# Side-chain swaps in a minibinder against an Actinoallomurus protein

The target was a putative restriction endonuclease domain-containing protein from Actinoallomurus, possibly a single domain of it: MTEVLAMPQDLHSGPWTIDEVVAMPENGSRYELVEGRLVVSPVPAKPHQMASKRLEKFLDAAAPPELEANREVNLQVGADLLVPDVMVATAEVLGGPGQFVESADVVLVAEILSPGNSKFERAWKPQRYAEAGILFYVEVDLSVEPQVTFLRRQGRDYVKVAEAKSGERLEVSRPFPLSFDPGELVGPRRSAG

The starting design was an 89-residue minibinder: MSKDYYILIIHYPKDGKNKFTIFLNDGDEEYIVVALVTKADPDDPNLFRLDLAYEGEIEEVRYVRAKSLLELLEALKKASKEFIEKILR

A model of the two together, with the target as the first chain:
């Protein structure tokens, strides 16, 4: 079974399903399911991948034992399937079986935004996360200098509770104490100076 | 750091047509291409007709071959990029 969805002959006839999305090949592309539509995103650029990795590491190191951070985990929201760049969720669930996590087990999601990211990533996904009841949303913007915005859900929207640019420390106490400089998310760990 | 960025949205048929929305970003601007995809020939299952549209007005027809969804997505990305590049000249 090597052909992924041999579908050009029989183009898709109705709404896409979670089962079909999780059956997509492991080829580096990101597959998401939004209101019955399959959304295919490219492999992210290296700076995005590095920022994602470092943010996950900071979150995981700061998290209490019952929580864990991970990257590229499928998040089920009703009939939708989203893939946050970084997620903090219950450690038991993240370490357990299955191909996705339900929003009830998720404390925080993060998105890394680059100059090429569309309004889908910048506006639509955060709105869906809030509708799913996820309490914290972290936005990392790499457009000019690294900037991190920490937001908390209030009703159906996220409101800013902290932010920092490269050279400043982001400091929050919820969902757990966390402190780092957004500049640590990019570039070599030691700059040639 | 300029680079092409593609997001493809694969819709499901509402009127018997397979619609794709391709978001292209060249580092400066975002372009949205809509493609309607149909089988070009009942006797050739791998040949597809792409009806590309930009801003609802500028249109182009292309024919591509694809044996799988992944091949079709790659053909759509390439065709959409070339279509936008022609428009911008």
């Amino acid at each position: 079974m090597t052909e992924v969805l041999a579908m050009p002959q029989d183009l898709h006839s109705g709404p896409w399903t979670i089962d079909e999305v999780v059956a997509m090949p492991e080829n580096g592309s990101r597959y998401e399911l939004v209101e019955g539509r399959l959304v295919v995103s490219p492999v992210p650029a290296k700076p995005h991948q590095m920022a994602s990795k470092r943010l996950e590491k900071f979150l995981d190191a700061a998290a209490p034992p019952e929580l864990e951070a991970n990257r590229e985990v499928n998040l089920q929201v009703g009939a939708d399937l989203l893939v946050p760049d970084v997620m903090v969720a219950t450690a038991e669930v993240l370490g357990g079986p299955g191909q996705f996590v339900e929003s009830a087990d998720v404390v925080l999601v993060a998105e890394i935004l680059s100059p090429g990211n569309s309004k889908f990533e910048r506006a639509w996904k955060p709105q869906r996360y809030a509708e799913a009841g996820i309490l914290f949303y972290v936005e990392v913007d790499l457009s000019v200098e690294p900037q991190v915005t920490f937001l908390r859900r209030q009703g159906r929207d996220y409101v800013k509770v902290a932010e920092a640019k490269s050279g400043e420390r982001l400091e929050v106490s919820r969902p757990f104490p966390l402190s780092f400089d957004p500049g640590e998310l990019v570039g070599p760990r030691r700059s040639a100076g | 750091m300029s680079k092409d960025y593609y997001i493809l949205i694969i819709h499901y048929p509402k009127d018997g047509k397979n619609k794709f929305t391709i978001f292209l970003n060249d580092g400066d601007e975002e372009y949205i291409v809509v493609a309607l995809v149909t089988k070009a020939d009942p006797d050739d299952p791998n040949l597809f007709r792409l009806d590309l549209a930009y801003e609802g007005e500028i249109e182009e027809v292309r024919y591509v071959r694809a044996k799988s969804l992944l091949e079709l997505l790659e053909a759509l990305k390439k065709a959409s990029k070339e279509f936008i590049e022609k428009i911008l000249r």

The binder's first strand paired through backbone hydrogen bonds with the target strand running from Arg37 to Val40. Its helix met target Trp16, Pro25 and Val40, while other residues reached the target's Pro8–Pro15 loop and Gly116–Glu121 segment.

All structures and binding effects here were computed, and none is an experimental finding. Each step was compared with the best design so far, called the reference. Residues belong to the binder unless marked as the target's.

## Step 1: Leu73→Ala

Predicted binding with Leu73→Ala held. The helix leucine had rested against target Val40, whereas alanine made no lasting contact, and a few contacts with the target's Pro8–Asp10 stretch also disappeared. The leucine's bulk thus seemed dispensable, but a tie left the reference unchanged.

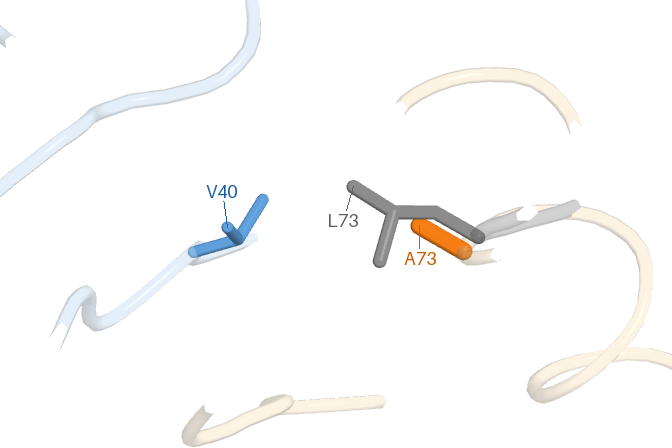
Leu73→Ala beside target Val40, with the old side chain in gray, the new one in orange and target residues in blue. Dashes in these pictures mark polar contacts in a single prediction; a bond that most other predictions lack is treated as absent in the text.

## Step 2: Leu70→His

Next came Leu70→His, and modelled binding worsened. This helix leucine had packed against target Pro25, but histidine only grazed target Asn27. A proline ring offers a nonpolar surface, which probably suited leucine better than a polar imidazole. Leu70 stayed.

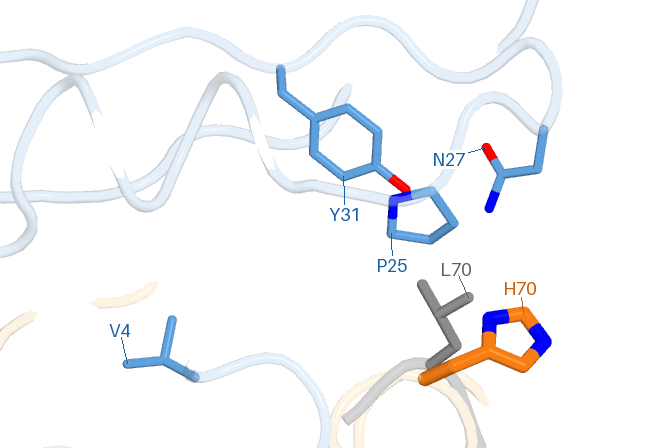
Leu70→His with target Pro25, Asn27 and Tyr31.

## Step 3: Leu8→Met/His11→Ala/Leu69→Phe

Variant Leu8→Met/His11→Ala/Leu69→Phe showed a gain in predicted affinity. In the first strand, Leu8 had made a backbone hydrogen bond to target Val40; the flexible methionine lay against target Val39, Ser118, Phe120 and Glu121. Position 11 traded a hydrogen bond to target Arg37 for backbone pairing with target Leu38.

On the helix, Leu69 had reached only target Trp16, while phenylalanine also met target Met24 and Leu38. Broader hydrophobic packing plausibly helped, although no single swap could be credited. All three entered the reference.

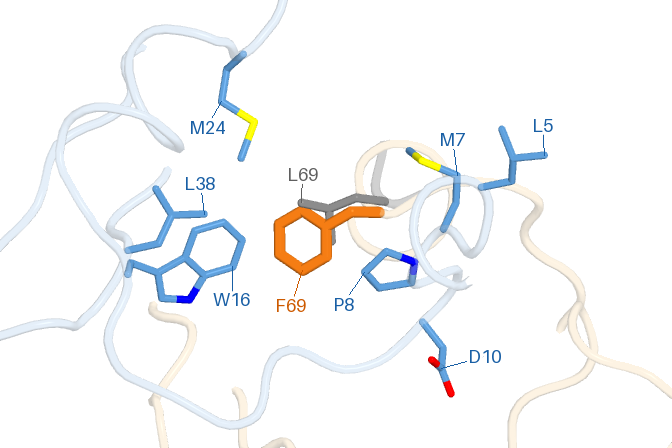
Leu69→Phe among target residues including Trp16, Met24 and Leu38.

## Step 4: Lys17→His/Leu73→Gln

The Lys17→His/Leu73→Gln variant underperformed the reference in computed binding. Position 17, in the second strand, lost a faint contact with target His12, and Gln73 lay against target Val40 as leucine had. Since alanine had been tolerated at 73, a polar amide beside valine may have cost more than an empty space, though the swap at 17 could also have mattered. Neither was kept.

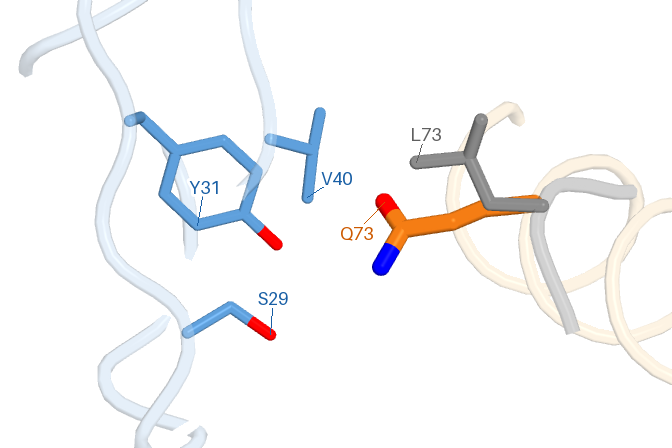
Leu73→Gln with target Ser29, Tyr31 and Val40.

## Step 5: Pro13→His

Predicted binding with Pro13→His improved. This first-strand proline had touched target Gly14, Pro15, Gly36 and Arg37. Histidine settled against target Ser13 and Gly14 and hydrogen-bonded to the latter's backbone, while Ala11 gained contact with target Trp16. Proline cannot donate a hydrogen bond, so histidine may have been a better partner for exposed loop backbone. This variant became the reference.

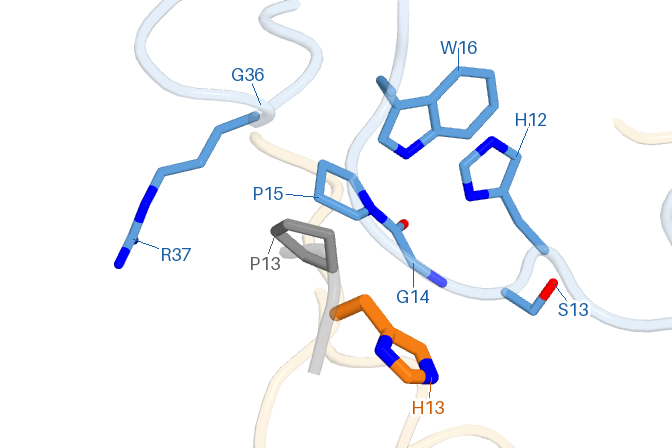
Pro13→His beside target His12 through Trp16, Gly36 and Arg37.

## Step 6: Ile9→Asn

For Ile9→Asn, the modelled consequence was far weaker binding. Isoleucine had paired its backbone with target Val40, whereas asparagine lay against target Arg37 and the binder shifted on the target. Tyr6 and Met8 lost contacts, although Tyr5 and Ile10 gained some. Beta-branched isoleucine favors a strand conformation much more than asparagine does, so the swap may have unsettled the strand pairing. Ile9 stayed.

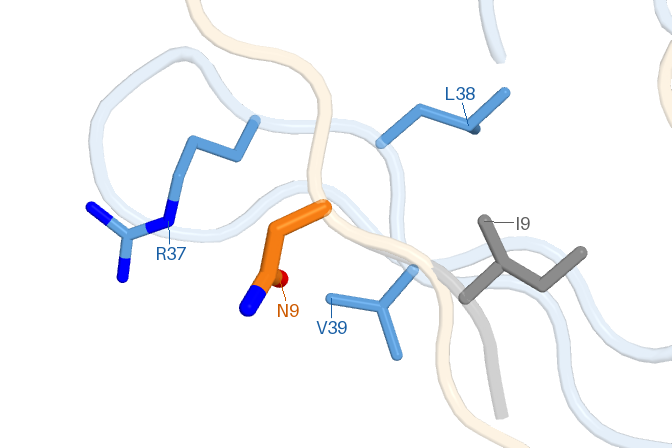
Ile9→Asn near target Arg37, Leu38 and Val39, with the old binder laid onto the new pose.

## Step 7: Asn25→His

Variant Asn25→His showed essentially no change in predicted affinity. This second-strand position still touched target Gly116 but lost its hydrogen bond to that residue's backbone, and Tyr6 lost one to target Glu121. Neither bond appeared essential, perhaps because water can satisfy such polar groups. The reference stood.

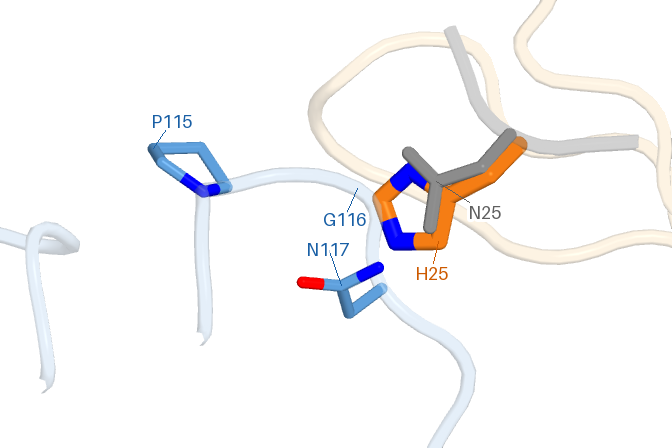
Asn25→His with target Pro115, Gly116 and Asn117.

## Step 8: His13→Ser/Ala66→Trp/Phe69→Val

The His13→Ser/Ala66→Trp/Phe69→Val variant fell far below the reference in computed binding. Serine kept the hydrogen bond to target Gly14 but no longer packed against it, and the loop tryptophan only skimmed target Pro8 and Leu11. Valine retained target Trp16 and Met24 but lost the ring's contacts with target Met7 and Leu38. An underfilled hydrophobic patch was a likely contributor, though it was not tested alone. All three swaps were discarded.

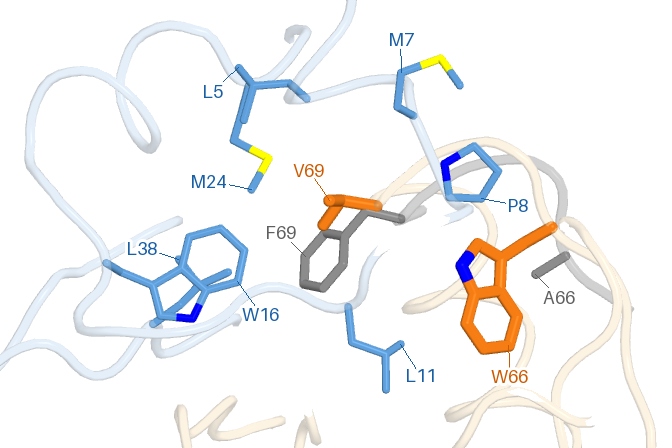
Phe69→Val and Ala66→Trp with target Met7, Pro8, Leu11, Trp16, Met24 and Leu38.

## Step 9: Ser68→Met

Modelled binding with Ser68→Met held steady. The loop serine had just brushed target Pro8, and methionine found no stable partner, so its hydrophobic surface apparently went unused. Contacts gained by Asn18 and Lys39 brought no clear benefit, and Ser68 remained.

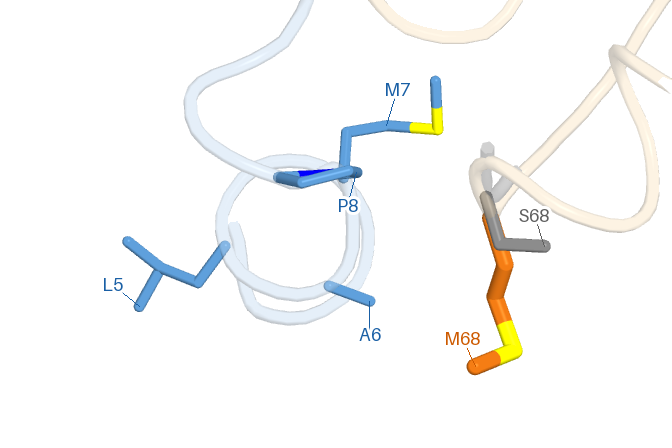
Ser68→Met near target Leu5 through Pro8.

## Step 10: Ala66→Ile

When Ala66→Ile was tried, predicted binding stayed about the same. Alanine's marginal contact with target Pro8 vanished, and isoleucine made no steady replacement. This loop position seemed too peripheral to reward a larger side chain, and the reference kept alanine.

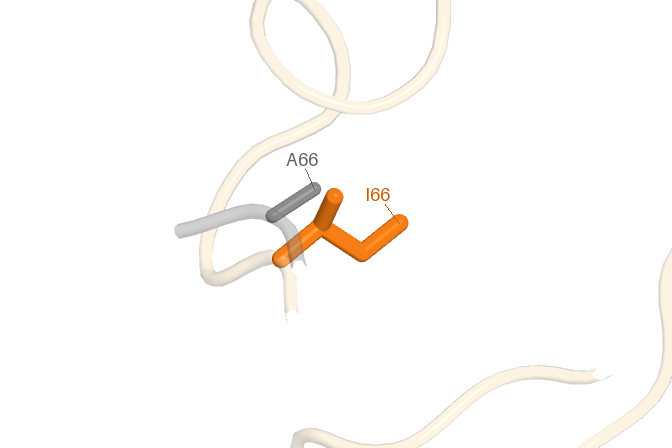
Ala66→Ile, with no target residue near enough to be drawn.

## Step 11: Ala11→Val/Asn25→Leu/Phe69→Leu

Variant Ala11→Val/Asn25→Leu/Phe69→Leu showed a large loss in computed affinity. Valine kept alanine's contacts with target Trp16 and Leu38. Leu25 gave up the hydrogen bond to target Gly116 while spreading onto target Asn117 and Ser118. Leu69 touched target Leu5 and Trp16 but lost target Met7, Met24 and Leu38.

Removing the ring at 69 had again accompanied a steep decline, which suggested that it mattered, although the other swaps could have shared the blame. The reference was retained.

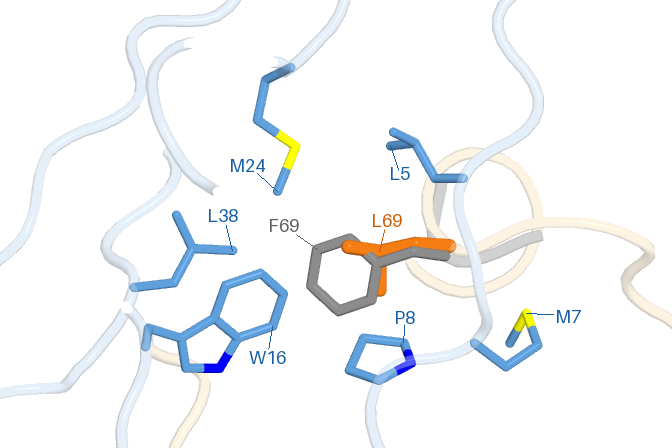
Phe69→Leu with target Leu5, Met7, Trp16, Met24 and Leu38.

## Step 12: Tyr6→Arg/Phe20→Tyr

The Tyr6→Arg/Phe20→Tyr variant outperformed the reference in predicted binding. In the first strand, arginine preserved tyrosine's packing against target Pro42 and Gly116, added target Asn117, and replaced a hydrogen bond to target Glu121 with a salt bridge. Position 20, in the second strand, had no persistent target contact before or after. The charge pairing looked suitable, but the gain could also have come from removing Tyr6 or from an indirect effect of Tyr20. Both swaps were carried forward.

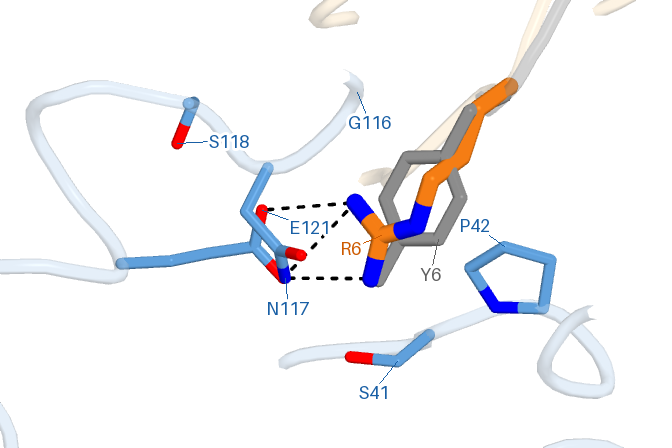
Tyr6→Arg with target Pro42, Gly116, Asn117 and Glu121.

## Step 13: Phe23→Trp/Lys39→Met/Leu72→Gln

Modelled binding with Phe23→Trp/Lys39→Met/Leu72→Gln worsened. In the second strand, Phe23 had met target Phe120, but tryptophan lay against target Ser118 instead. In the third, Lys39 had formed a salt bridge with target Asp10 and a hydrogen bond to the backbone of target Gln9; methionine merely grazed target Leu11. Helix position 72 lost its faint contact with that same leucine. Lost aromatic packing and lost charge pairing were both plausible causes, and none of the swaps was kept.

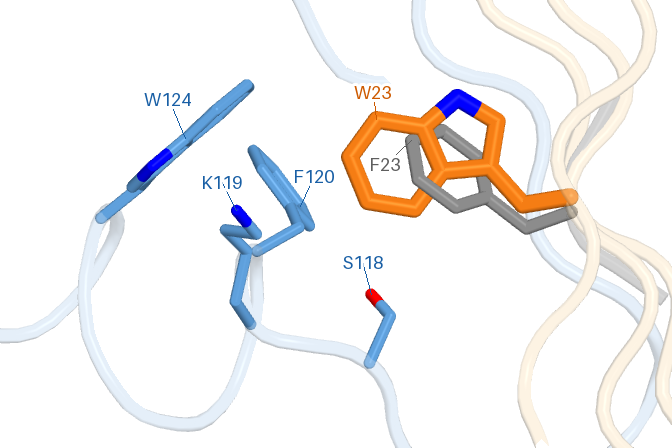
Phe23→Trp with target Ser118, Lys119, Phe120 and Trp124.

## Step 14: Gly27→Arg/Phe48→Met

In the case of Gly27→Arg/Phe48→Met, computed binding held. The loop glycine had scarcely reached target Pro115, and arginine found no regular partner. In the fourth strand, methionine kept phenylalanine's contact with target Leu11 but not with target Pro8, suggesting that a nonaromatic hydrophobe could serve there. The reference did not change.

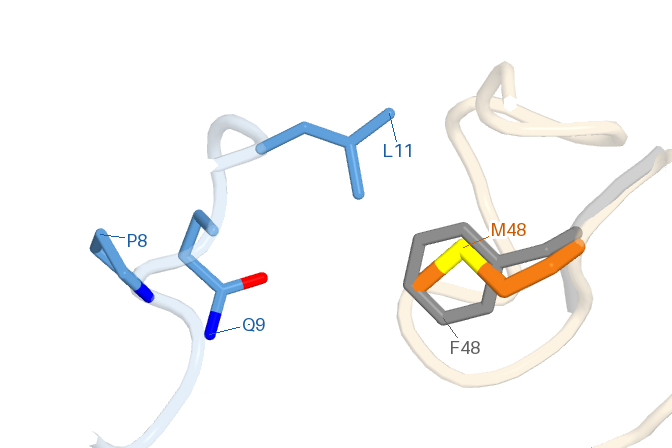
Phe48→Met with target Pro8, Gln9 and Leu11.

## Step 15: Arg6→Ala/Lys67→Met

Variant Arg6→Ala/Lys67→Met showed no clear change in predicted affinity. Alanine touched only target Gly116, losing the salt bridge to target Glu121, while loop position 67 stayed at the fringe near target Pro8. New contacts from Met8, Asn25 and Glu30 to the target's Asn117–Lys119 stretch may have compensated. Either way, the salt bridge appeared dispensable, a reason not to credit it with the gain in step 12. Neither swap was adopted.

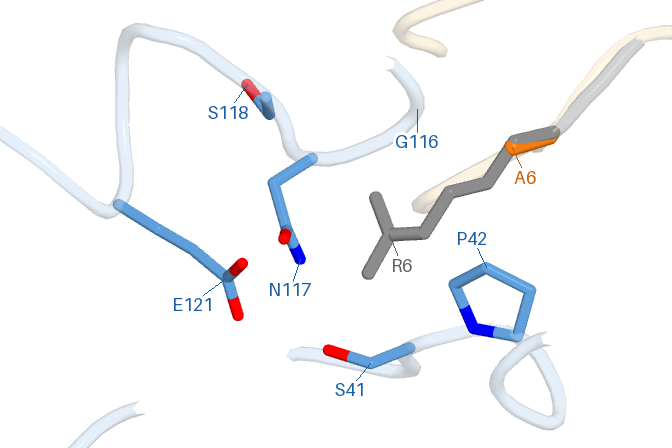
Arg6→Ala with target Pro42, Gly116, Asn117 and Glu121.

## The resulting design

The best design overall came from step 12: MSKDYRIMIIAYHKDGKNKYTIFLNDGDEEYIVVALVTKADPDDPNLFRLDLAYEGEIEEVRYVRAKSFLELLEALKKASKEFIEKILR

It carried Tyr6→Arg/Leu8→Met/His11→Ala/Pro13→His/Phe20→Tyr/Leu69→Phe. Its predicted binding was far better than the starting design's, and its interface was modelled with confidence.

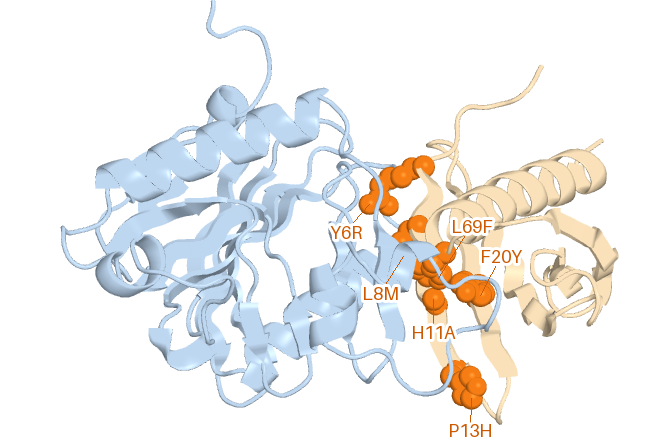
The final complex, with the target in pale blue, the binder in pale orange and side chains that differ from the start as orange spheres.

## What this target wants from a binder

The predictions favored a first strand paired with target Leu38 and Val40, with strand-forming isoleucine at 9. They also favored phenylalanine at 69 against target Trp16, Met24 and Leu38, together with methionine at 8 and alanine at 11, though these were only tested in combinations. Single swaps supported nonpolar leucine at 70 and histidine over proline at 13, although that histidine's hydrogen bond was not seen in the final model.

The favored design also kept Phe23 against target Phe120 and a positive Lys39 beside target Asp10. Arginine or alanine could serve at 6, and added bulk in the 66–68 loop brought no predicted gain. The models argued against asparagine at 9 and histidine at 70 and, less directly, against smaller side chains at 69 and a polar amide at 73.